# An antibody Fv against a LexA repressor DNA-binding domain-containing protein

Our target was a LexA repressor DNA-binding domain-containing protein from a Planctomycetota bacterium: MARPLKDNQMHTLRFIYDYIKSNDCAPKRKEIAKVFGISLVAVHYRIHYLFDHGYLRESEASQWGRTISLTEKGILACEGDE

The starting Fv, numbered sequentially along each chain, was: VH: DVQLQESGPSLVKPSQTLSLTCSVTGDTIRLRGWSWIRKFPGNRLEYMGYVNYSGGTGYNPSLKSRISITRDTSKNQYYLDLNSVTTEDTATYYCANSRHDYWGQGTLVTVSA VL: DIVLTQSPATLSVTPGNSVSLSCRASQSLGNVLHWYQQKSHESPRLLIKYALVLMSGIPSRFSGSGSGTDFTLSINSVETEDFGMYFCQQEHNRLYTFGGGTKLEIK

Computed backbone of the complex, before any changes:
């Protein structure tokens, strides 16, 4: 039994998906905060939830530290309109 | 890449059911959400509804009693059925994925006696 | 339901001049508002997502601003290929609503 994403969680996941698709890199947490008009703390909680529930994972490809990518579950949620 | 193509009648009589098909090539429809949008004379766009990857649907409340969106993954197609049409349903009908970055070219359907 | 009101309905402009198109929502959308362009005989094309984010391949003369209930699409130095219809769209509760559109035409 899977819990559905809340609107703010879904919108955040979709933004990350769209951003990566357009820019070939993940948005910074500051960029997410700016787009949604929320604090960095609020961004942290949204990202943490998405990581904990298997929608996002860390990519180890960045020479500047970790970056964000979508799991197969994350991609399905965005493209499948879950 | 993904391509969408609408097909169906160009003329439907009032009170009948308008039935359209969206044929998708370049990818499977199975794992994506799909939608129907229409453009009225006078250039207004209306989102009609979607079918998601699990077969769940959501419909514009103004159409909810008349609309059905279904899919057939074996044919890679999804469908619009709009019941009890009137002349006010005359529009260009578009299929699109749920992210709205792939669109069909649109098909004009006229509802006329 | 959420109503999106676009103004003006028609905007006449000489190429080279800049314009702003307004979209007003009946309730707050945060930043979850998108802009589309539709030229004659074409399908709608996504320009901007989340009020601010320009899509890949869209010229930098397009930009978006606003949040909450008041949103603006700006075109700096309009070019002849920019004429057509512009729509805003919201996706609250996955039941999308489009605005009535603004027709951008040559003066």
């Amino acid at each position: 039994m899977a819990r559905p994403l809340k609107d703010n969680q879904m919108h955040t996941l979709r933004f990350i998906y769209d951003y990566i698709k357009s820019n070939d890199c993940a948005p910074k947490r500051k960029e997410i905060a700016k787009v949604f008009g929320i604090s960095l703390v609020a961004v942290h909680y949204r990202i943490h939830y998405l990581f904990d529930h298997g929608y996002l994972r860390e990519s180890e490809a960045s020479q500047w530290g970790r970056t964000i990518s979508l799991t197969e579950k994350g991609i399905l949620a965005c493209e499948g309109d879950e | 890449d993904v391509q969408l193509q609408e097909s169906g009648p160009s003329l439907v009589k009032p009170s009948q059911t308008l039935s359209l098909t969206c044929s998708v090539t370049g990818d499977t429809i199975r794992l994506r959400g799909w939608s129907w949008i229409r453009k009225f004379p006078g250039n207004r766009l209306e989102y009609m509804g979607y079918v998601n990857y699990s077969g769940g649907t959501g419909y514009n409340p103004s159409l909810k009693s008349r609309i059905s969106i279904t899919r057939d993954t074996s044919k890679n197609q999804y469908y619009l059925d709009l019941n009890s049409v009137t002349t006010e349903d005359t529009a260009t009908y578009y299929c699109a994925n749920s992210r709205h970055d792939y669109w069909g070219q649109g098909t004009l359907v006229t509802v006329s006696a | 339901d959420i109503v999106l009101t676009q103004s003006p309905a028609t905007l006449s402009v000489t190429p080279g001049n800049s314009v702003s198109l307004s979209c007003r929502a009946s309730q707050s959308l945060g930043n979850v508002l998108h802009w589309y362009q539709q030229k004659s005989h074409e399908s709608p094309r996504l320009l901007i997502k989340y009020a601010l984010v320009l899509m890949s391949g869209i010229p930098s003369r397009f930009s978006g601003s606003g949040s909450g209930t008041d949103f603006t699409l700006s075109i700096n130095s309009v070019e002849t290929e920019d004429f057509g219809m512009y729509f805003c769209q919201q996706e609250h509760n996955r039941l999308y609503t489009f605005g009535g559109g603004t027709k951008l035409e040559i003066k």

Every structure and binding effect you will meet here was computed, and none was measured.

## 1. VH Gly33Phe

Let's begin in CDR-H1, where VH Gly33 made a backbone-to-backbone hydrogen bond with the target's Glu79. With Gly33Phe introduced, predicted affinity fell sharply, and the starting design remained our reference. The mutant could not be placed reliably on the target. Glycine lets backbones approach closely, and a phenyl ring probably crowded that approach.

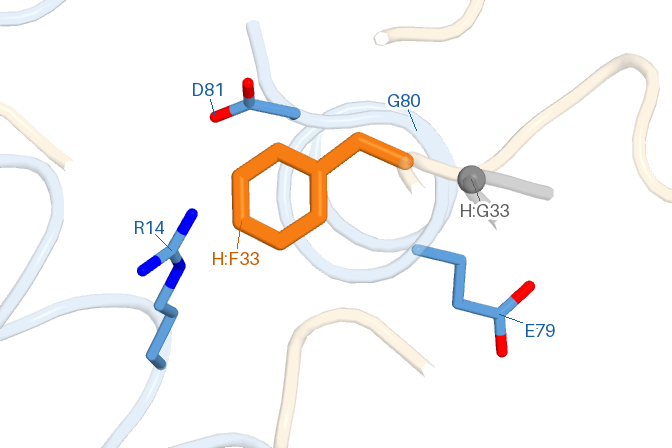
Here is VH Gly33Phe, old residue gray and new side chain orange, with the target's Arg14, Glu79, Gly80 and Asp81 in blue. The close-ups each come from a single predicted structure, whose polar contacts are dashed; the description keeps to bonds found in a majority of the models.

## 2. VH Tyr53Glu and Arg99Pro, VL Tyr50Phe

VH Tyr53 lay against the target's Leu76, Gly80 and Glu82. VH Arg99 formed a salt bridge with target Asp18 and leaned on Arg14, despite their like charges. VL Tyr50 touched target Arg14, Phe15, Asp18, Val35 and Phe36, hydrogen-bonding to Asp18 and the Phe15 backbone.

Together, the substitutions were expected to lower affinity greatly. No trustworthy complex emerged, so we couldn't apportion blame, though neither proline nor phenylalanine could preserve the side-chain bonds to Asp18.

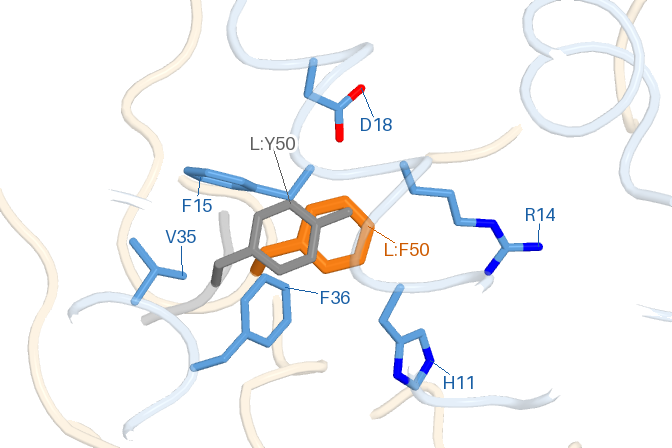
VL Tyr50Phe is overlaid on the reference pose beside target His11, Arg14, Phe15, Asp18, Val35 and Phe36.

## 3. VH Gly33Tyr, VL Arg94Gly

Here VH Gly33, the backbone partner of target Glu79, changed alongside VL Arg94, which sat near the target's similarly charged Arg14. The predicted outcome for engagement of the target was a heavy loss, with the binding mode unresolved. Another ring at VH 33 suggested crowding again, and any relief of charge repulsion was insufficient.

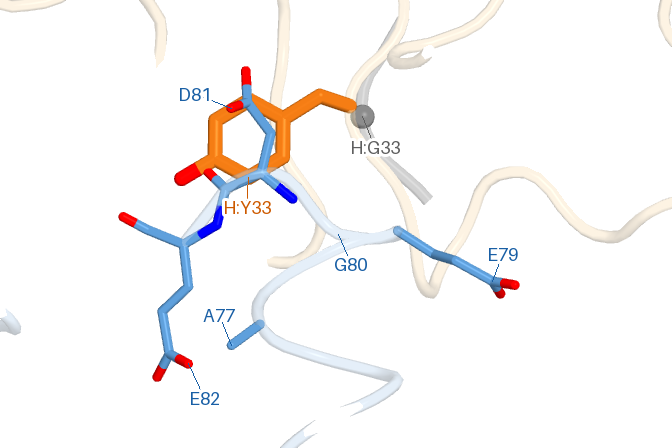
VH Gly33Tyr is superimposed on the reference pose near target Ala77 and Glu79 through Glu82.

## 4. VL Asn31Arg and Tyr50Arg

Now consider the target's hydrophobic patch at Phe15, Val35 and Phe36. VL Tyr50 covered it, while VL Asn31 touched the latter two residues and hydrogen-bonded to the Val35 backbone. The predicted call on putting arginine at both positions was greatly reduced binding. There was no dependable pose to inspect, but long, charged side chains plausibly suited this greasy surface poorly.

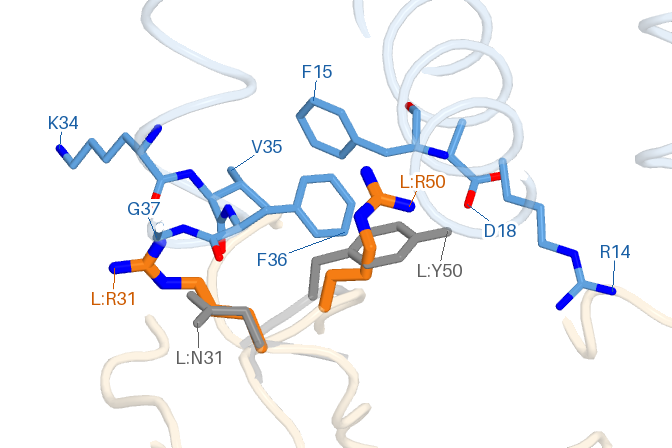
VL Tyr50Arg and Asn31Arg are laid onto the reference pose with target Arg14, Phe15, Asp18 and Lys34 through Gly37.

## 5. VH Tyr102His, VL Met55Leu and His92Lys

These positions were peripheral: VH Tyr102 grazed the target's Lys21, VL Met55 its Ser22, and VL His92 its Asp7. In this mutant, the binder's modelled hold on the target was stronger, and it became the reference, with all three substitutions carried forward.

VH His102 and VL Leu55 made no lasting contact, but the backbones of VL Lys92 and Glu91 hydrogen-bonded to target His11. VH Arg32 gained a salt bridge with target Glu79, while VL Lys49 lost its packing against Asp18. The new bonds may explain the gain, though no substitution could be singled out.

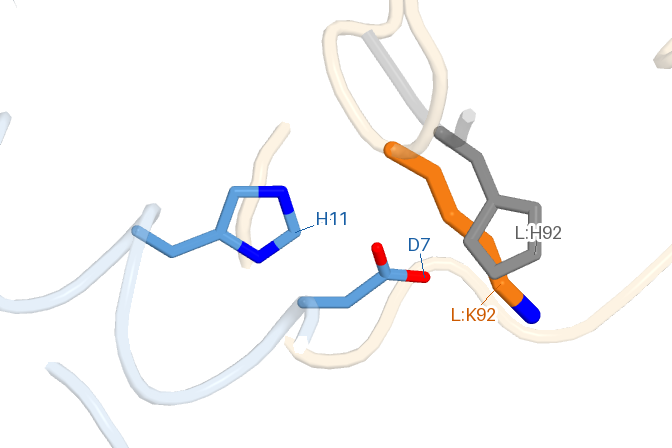
VL His92Lys appears beside the target's Asp7 and His11.

## 6. VH Leu31Gln and Arg99Glu

VH Leu31 rested on the target's Leu76, and VH Arg99 paired with its Asp18. With Leu31Gln and Arg99Glu introduced, computed affinity dropped steeply, and no convincing pose was found. Glutamate might have suited nearby target Arg14, but it would also have faced Asp18 with a like charge. That was a plausible cost, though the glutamine's share remained unknown.

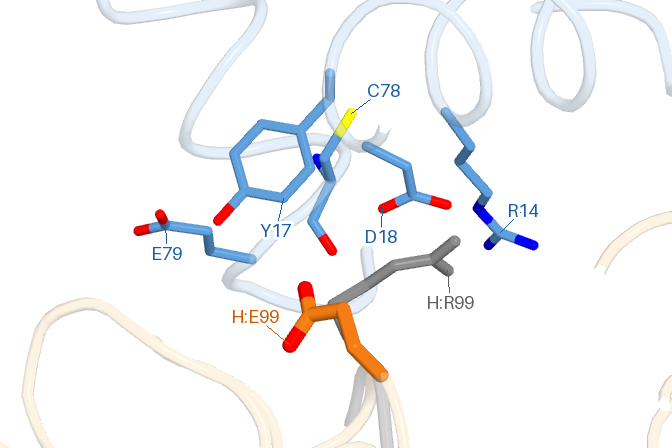
VH Arg99Glu is overlaid on the reference pose among target Arg14, Tyr17, Asp18, Cys78 and Glu79.

## 7. VH Leu31Arg, VL Gly30Asn

Again the leucine against target Leu76 changed, now together with VL Gly30, which had no regular target contact. The pair was expected to raise affinity, and both entered the reference.

VH Arg31 only brushed target Glu72, Leu76, Glu79 and Gly80, and VL Asn30 brushed Phe36. A positive charge near those glutamates may have helped, but such faint contacts didn't settle the explanation.

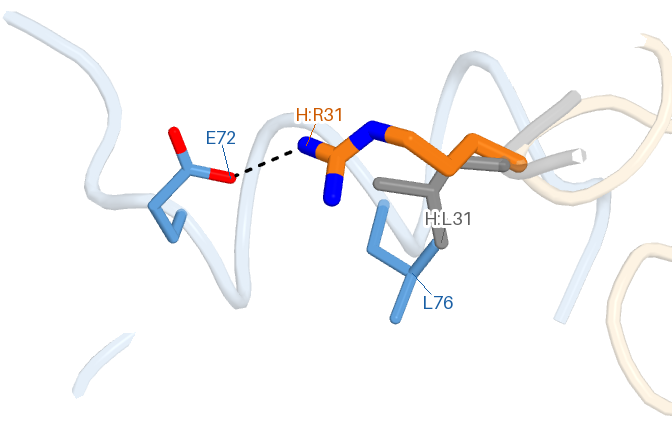
VH Leu31Arg is shown with the target's Glu72 and Leu76.

## 8. VL Lys49Tyr and Tyr50Met

Both original residues engaged target Asp18: framework VL Lys49 through a salt bridge, and VL Tyr50 through a hydrogen bond while covering the hydrophobic patch. For target engagement, the predicted result was a large loss.

VL Tyr49 packed against target Phe15 and Asp18, VL Met50 still covered the patch, and VL Ser56 gained a backbone hydrogen bond to target Ser22. Notice, though, that the polar bonds from both positions to Asp18 had vanished. Packing apparently couldn't replace them.

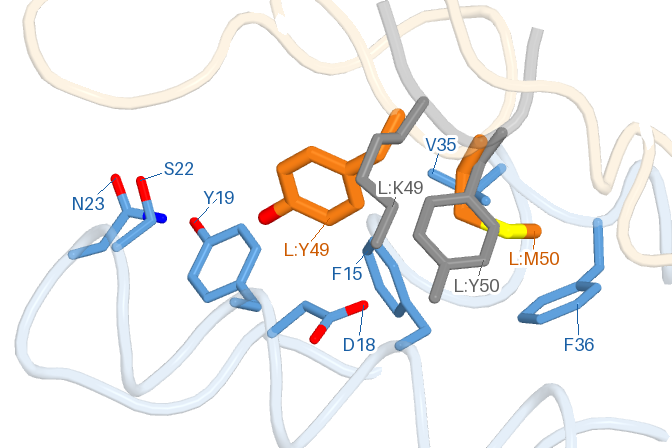
VL Lys49Tyr and Tyr50Met are drawn with target Phe15, Asp18, Tyr19, Ser22, Asn23, Val35 and Phe36.

## 9. VH Tyr53Phe and Arg99Tyr, VL Lys49Ile

VH Tyr53 lay along the target's tail, while VH Arg99 and VL Lys49 each formed a salt bridge with its Asp18. The prediction for this mutant was much weaker binding.

VH Phe53 kept the tyrosine's contacts. VH Tyr99 touched target Arg14, Tyr17 and Cys78, hydrogen-bonding to the cysteine's backbone, and VL Ile49 merely rested against Asp18. CDR-L3 traded its backbone bonds to target His11 for one to Asp7. The likeliest cost was leaving Asp18 without a positive partner.

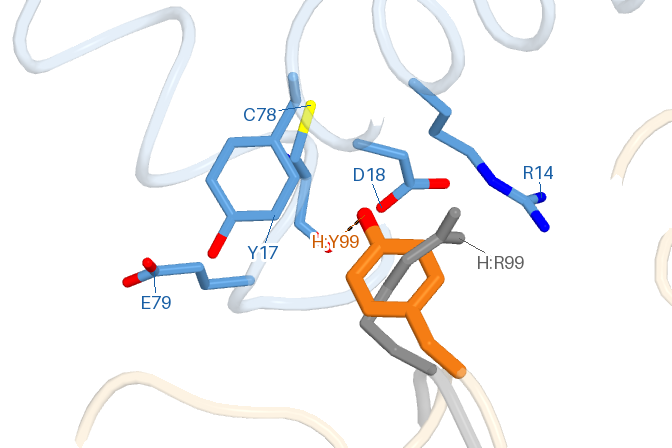
VH Arg99Tyr sits among target Arg14, Tyr17, Asp18, Cys78 and Glu79.

## 10. VH Arg99Asn

This time VH Arg99, close to target Arg14 and paired with Asp18, changed alone. In the Arg99Asn mutant, the binder's predicted hold was weaker, so the reference stood.

Asparagine hydrogen-bonded to Arg14 and removed the like-charge encounter, but gave up the salt bridge. We could infer that reaching Asp18 was worth more than relieving the repulsion.

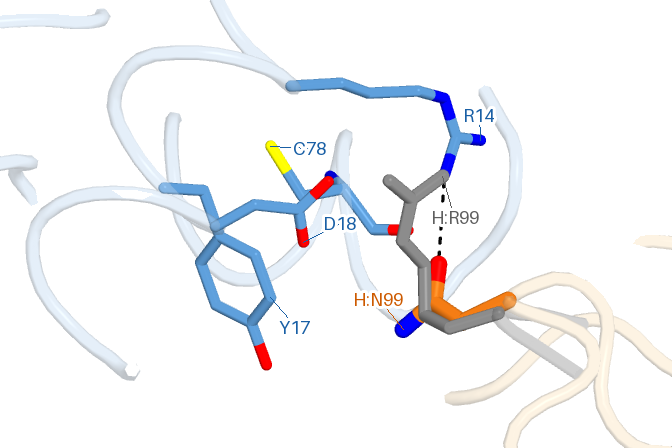
VH Arg99Asn is seen with target Arg14, Tyr17, Asp18 and Cys78.

## 11. VH Gly33Phe and Ser98Leu, VL Arg94Lys

VH Gly33 held the target's Glu79 backbone, VH Ser98 touched its Asp81, and VL Arg94 sat near its Arg14. With these substitutions introduced, modelled affinity fell a long way.

VH Phe33 met Asp81 and lost the Glu79 bond, VH Leu98 made no stable contact, and VL Lys94 skimmed target Asp81 and Glu82. Also gone were the contact of VH Asn52 with Asp81, the backbone bond of VH Tyr53 to target Gly80, and the salt bridge of VH Asp101 to target Lys21. Added bulk had probably displaced the target's tail.

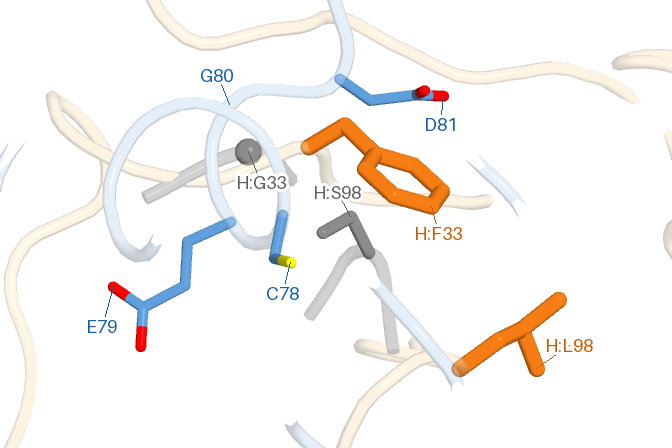
VH Gly33Phe and Ser98Leu appear beside target Cys78 through Asp81.

## 12. VL Leu33Val and Lys92Ser

VL Leu33 had no persistent target contact, whereas VL Lys92 packed against target His11 and bonded to it through its backbone. These substitutions were expected to lower affinity, and neither was kept.

VL Val33 stayed clear of the target. VL Ser92 and the VL Asn93 backbone hydrogen-bonded to target Asp7, and VL Glu91 swapped its backbone bond to His11 for a side-chain one. Perhaps the earlier grip on His11 was worth more, although valine could also have shifted CDR-L1.

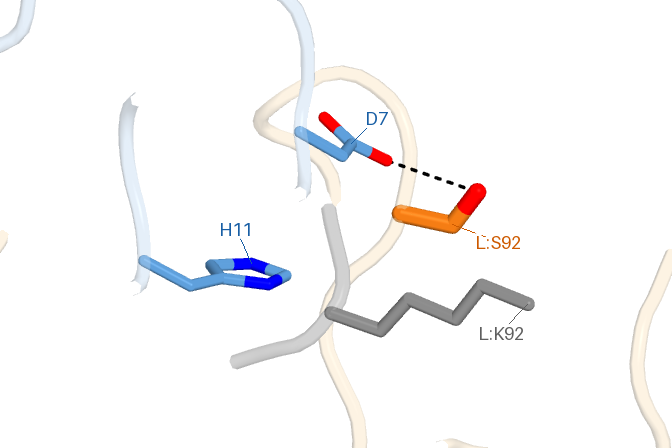
VL Lys92Ser is drawn next to target Asp7 and His11.

## 13. VH Arg99Tyr, VL Arg94Ile

Both arginines lay near the target's Arg14, with VH Arg99 also bridging to Asp18. The computed outcome for engagement was a severe loss, and the pose was uncertain. As before, sacrificing that salt bridge seemed to outweigh any reduced repulsion, though isoleucine's effect couldn't be separated.

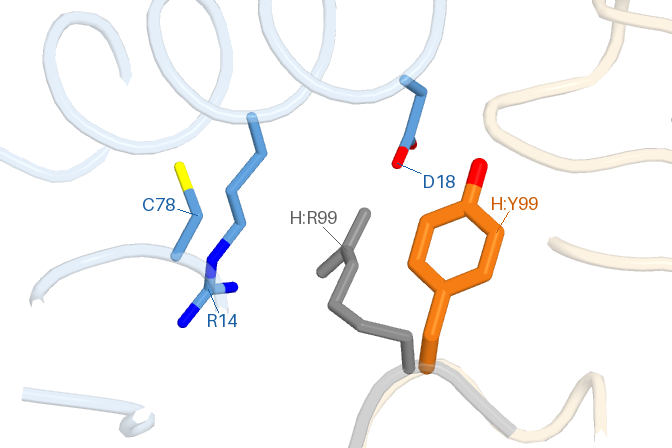
VH Arg99Tyr is placed on the reference pose near target Arg14, Asp18 and Cys78.

## 14. VH Asn52Gly, VL Tyr96Ser

VH Asn52 packed against target Asp81, and VL Tyr96 lightly touched Arg14 and Asp81. The predicted call on shrinking both was essentially unchanged binding, and the reference stayed.

VH Gly52 grazed the tail and VL Ser96 lost contact. VH Ser98 left Asp81 to hydrogen-bond with target Glu79, VH Arg99 reached target Tyr17, and VL Asn30 bonded to target His11. Meanwhile VL Glu91 lost its backbone bond to His11 and its salt bridge to Arg14. Gains and losses apparently balanced.

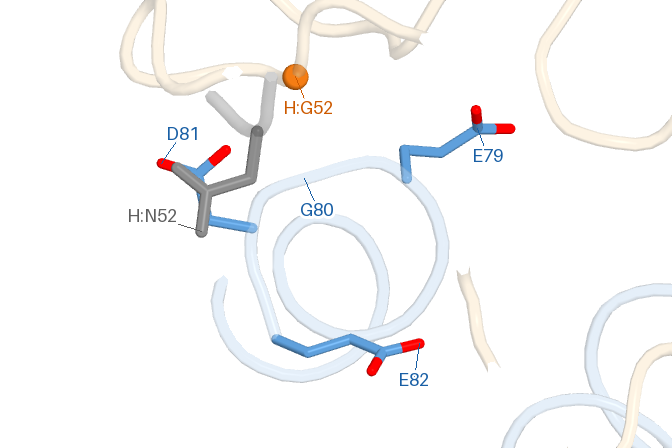
VH Asn52Gly is shown alongside target Glu79 through Glu82.

## 15. VH Arg99Phe, VL Arg94Glu

Back to the arginines flanking target Arg14, of which VH Arg99 also paired with Asp18. In this mutant, the binder's computed hold was far weaker, and no reliable complex formed. Glutamate at VL 94 might have complemented Arg14, but it didn't rescue a design presumably hurt by losing the Asp18 bridge.

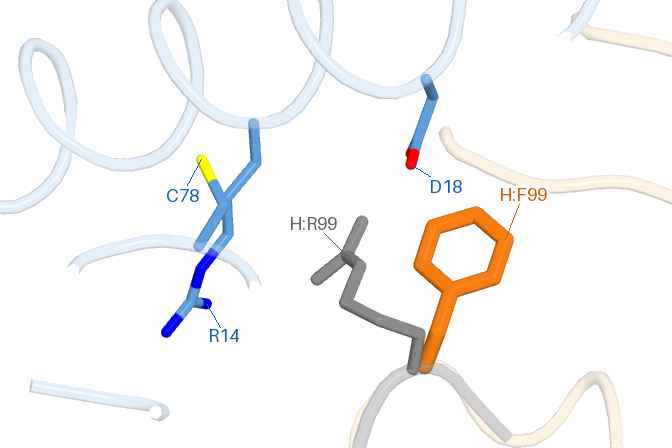
VH Arg99Phe is superimposed on the reference pose with target Arg14, Asp18 and Cys78.

## 16. VH Arg32Lys

VH Arg32 packed against the target's Glu79 and formed a salt bridge with it. With Arg32Lys introduced, predicted affinity held about steady, and the reference kept arginine. Lysine preserved the packing and positive charge without the bridge, suggesting that this particular ion pair added little.

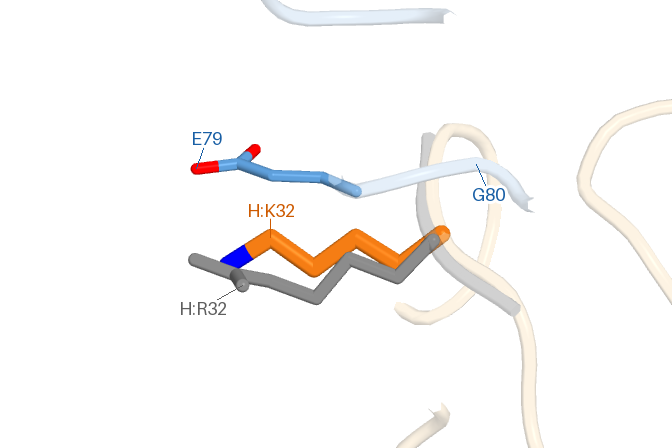
VH Arg32Lys appears with target Glu79 and Gly80.

## 17. VL Val53Leu

In CDR-L2, VL Val53 only just reached the target's Phe15 and Val35. Val53Leu was expected to raise affinity, and it joined the reference.

Leucine packed against target Asp18 and Tyr19. Around it, VL Lys49 regained its packing on Asp18 and VL Tyr50 hydrogen-bonded to the target's Arg14 backbone. Farther away, VH Ser98 bonded to target Asp81. The longer side chain probably filled space that valine couldn't reach.

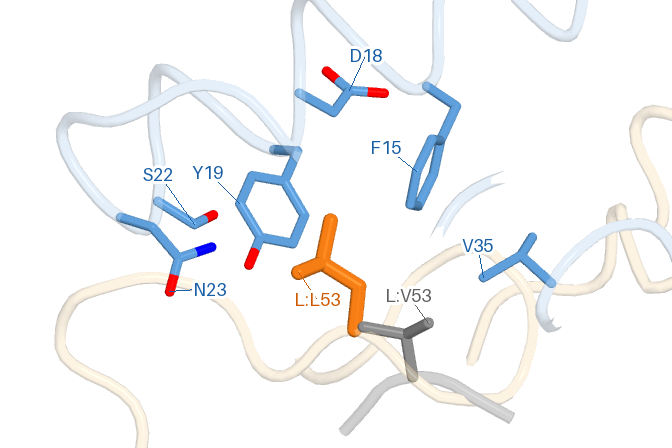
VL Val53Leu is drawn with target Phe15, Asp18, Tyr19, Ser22, Asn23 and Val35.

## What this target wants from a binder

That mutant was the best overall, with a confidently modelled interface and far better predicted binding than the start. It carried VH Leu31Arg and Tyr102His, plus VL Gly30Asn, Val53Leu, Met55Leu and His92Lys.

Its sequence was: VH: DVQLQESGPSLVKPSQTLSLTCSVTGDTIRRRGWSWIRKFPGNRLEYMGYVNYSGGTGYNPSLKSRISITRDTSKNQYYLDLNSVTTEDTATYYCANSRHDHWGQGTLVTVSA VL: DIVLTQSPATLSVTPGNSVSLSCRASQSLNNVLHWYQQKSHESPRLLIKYALLLLSGIPSRFSGSGSGTDFTLSINSVETEDFGMYFCQQEKNRLYTFGGGTKLEIK

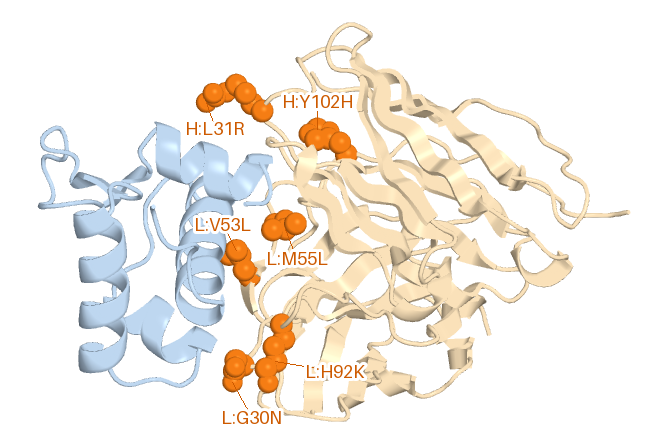
The final complex shows the target in pale blue, the binder in pale orange, and side chains that differ from the start as orange spheres.

So what did the predictions favor? First, they favored surrounding target Asp18 with positive charges at VH 99 and VL 49, a hydrogen-bonding tyrosine at VL 50 that also covered Phe15, and leucine at VL 53 reaching Tyr19. Only the VH 99 and VL 53 preferences were tested singly.

Second, they favored a close fit to the target's acidic tail, with glycine at VH 33 and an aromatic ring at VH 53 allowing backbone bonds to Glu79 and Gly80, and a small serine at VH 98 beside Asp81. Arginine or lysine served at VH 32. In the final model, VH Arg31 formed a salt bridge with target Glu72, and VL Arg94 with Asp81.

Third, the favored designs kept backbone bonds from VL Glu91 and Lys92 to target His11, and a salt bridge from VH Asp101 to target Lys21.

The predictions argued against rings at VH 33, against trading Asp18's polar partners for packing alone, and against removing VH Arg99 just because it sat near another positive charge.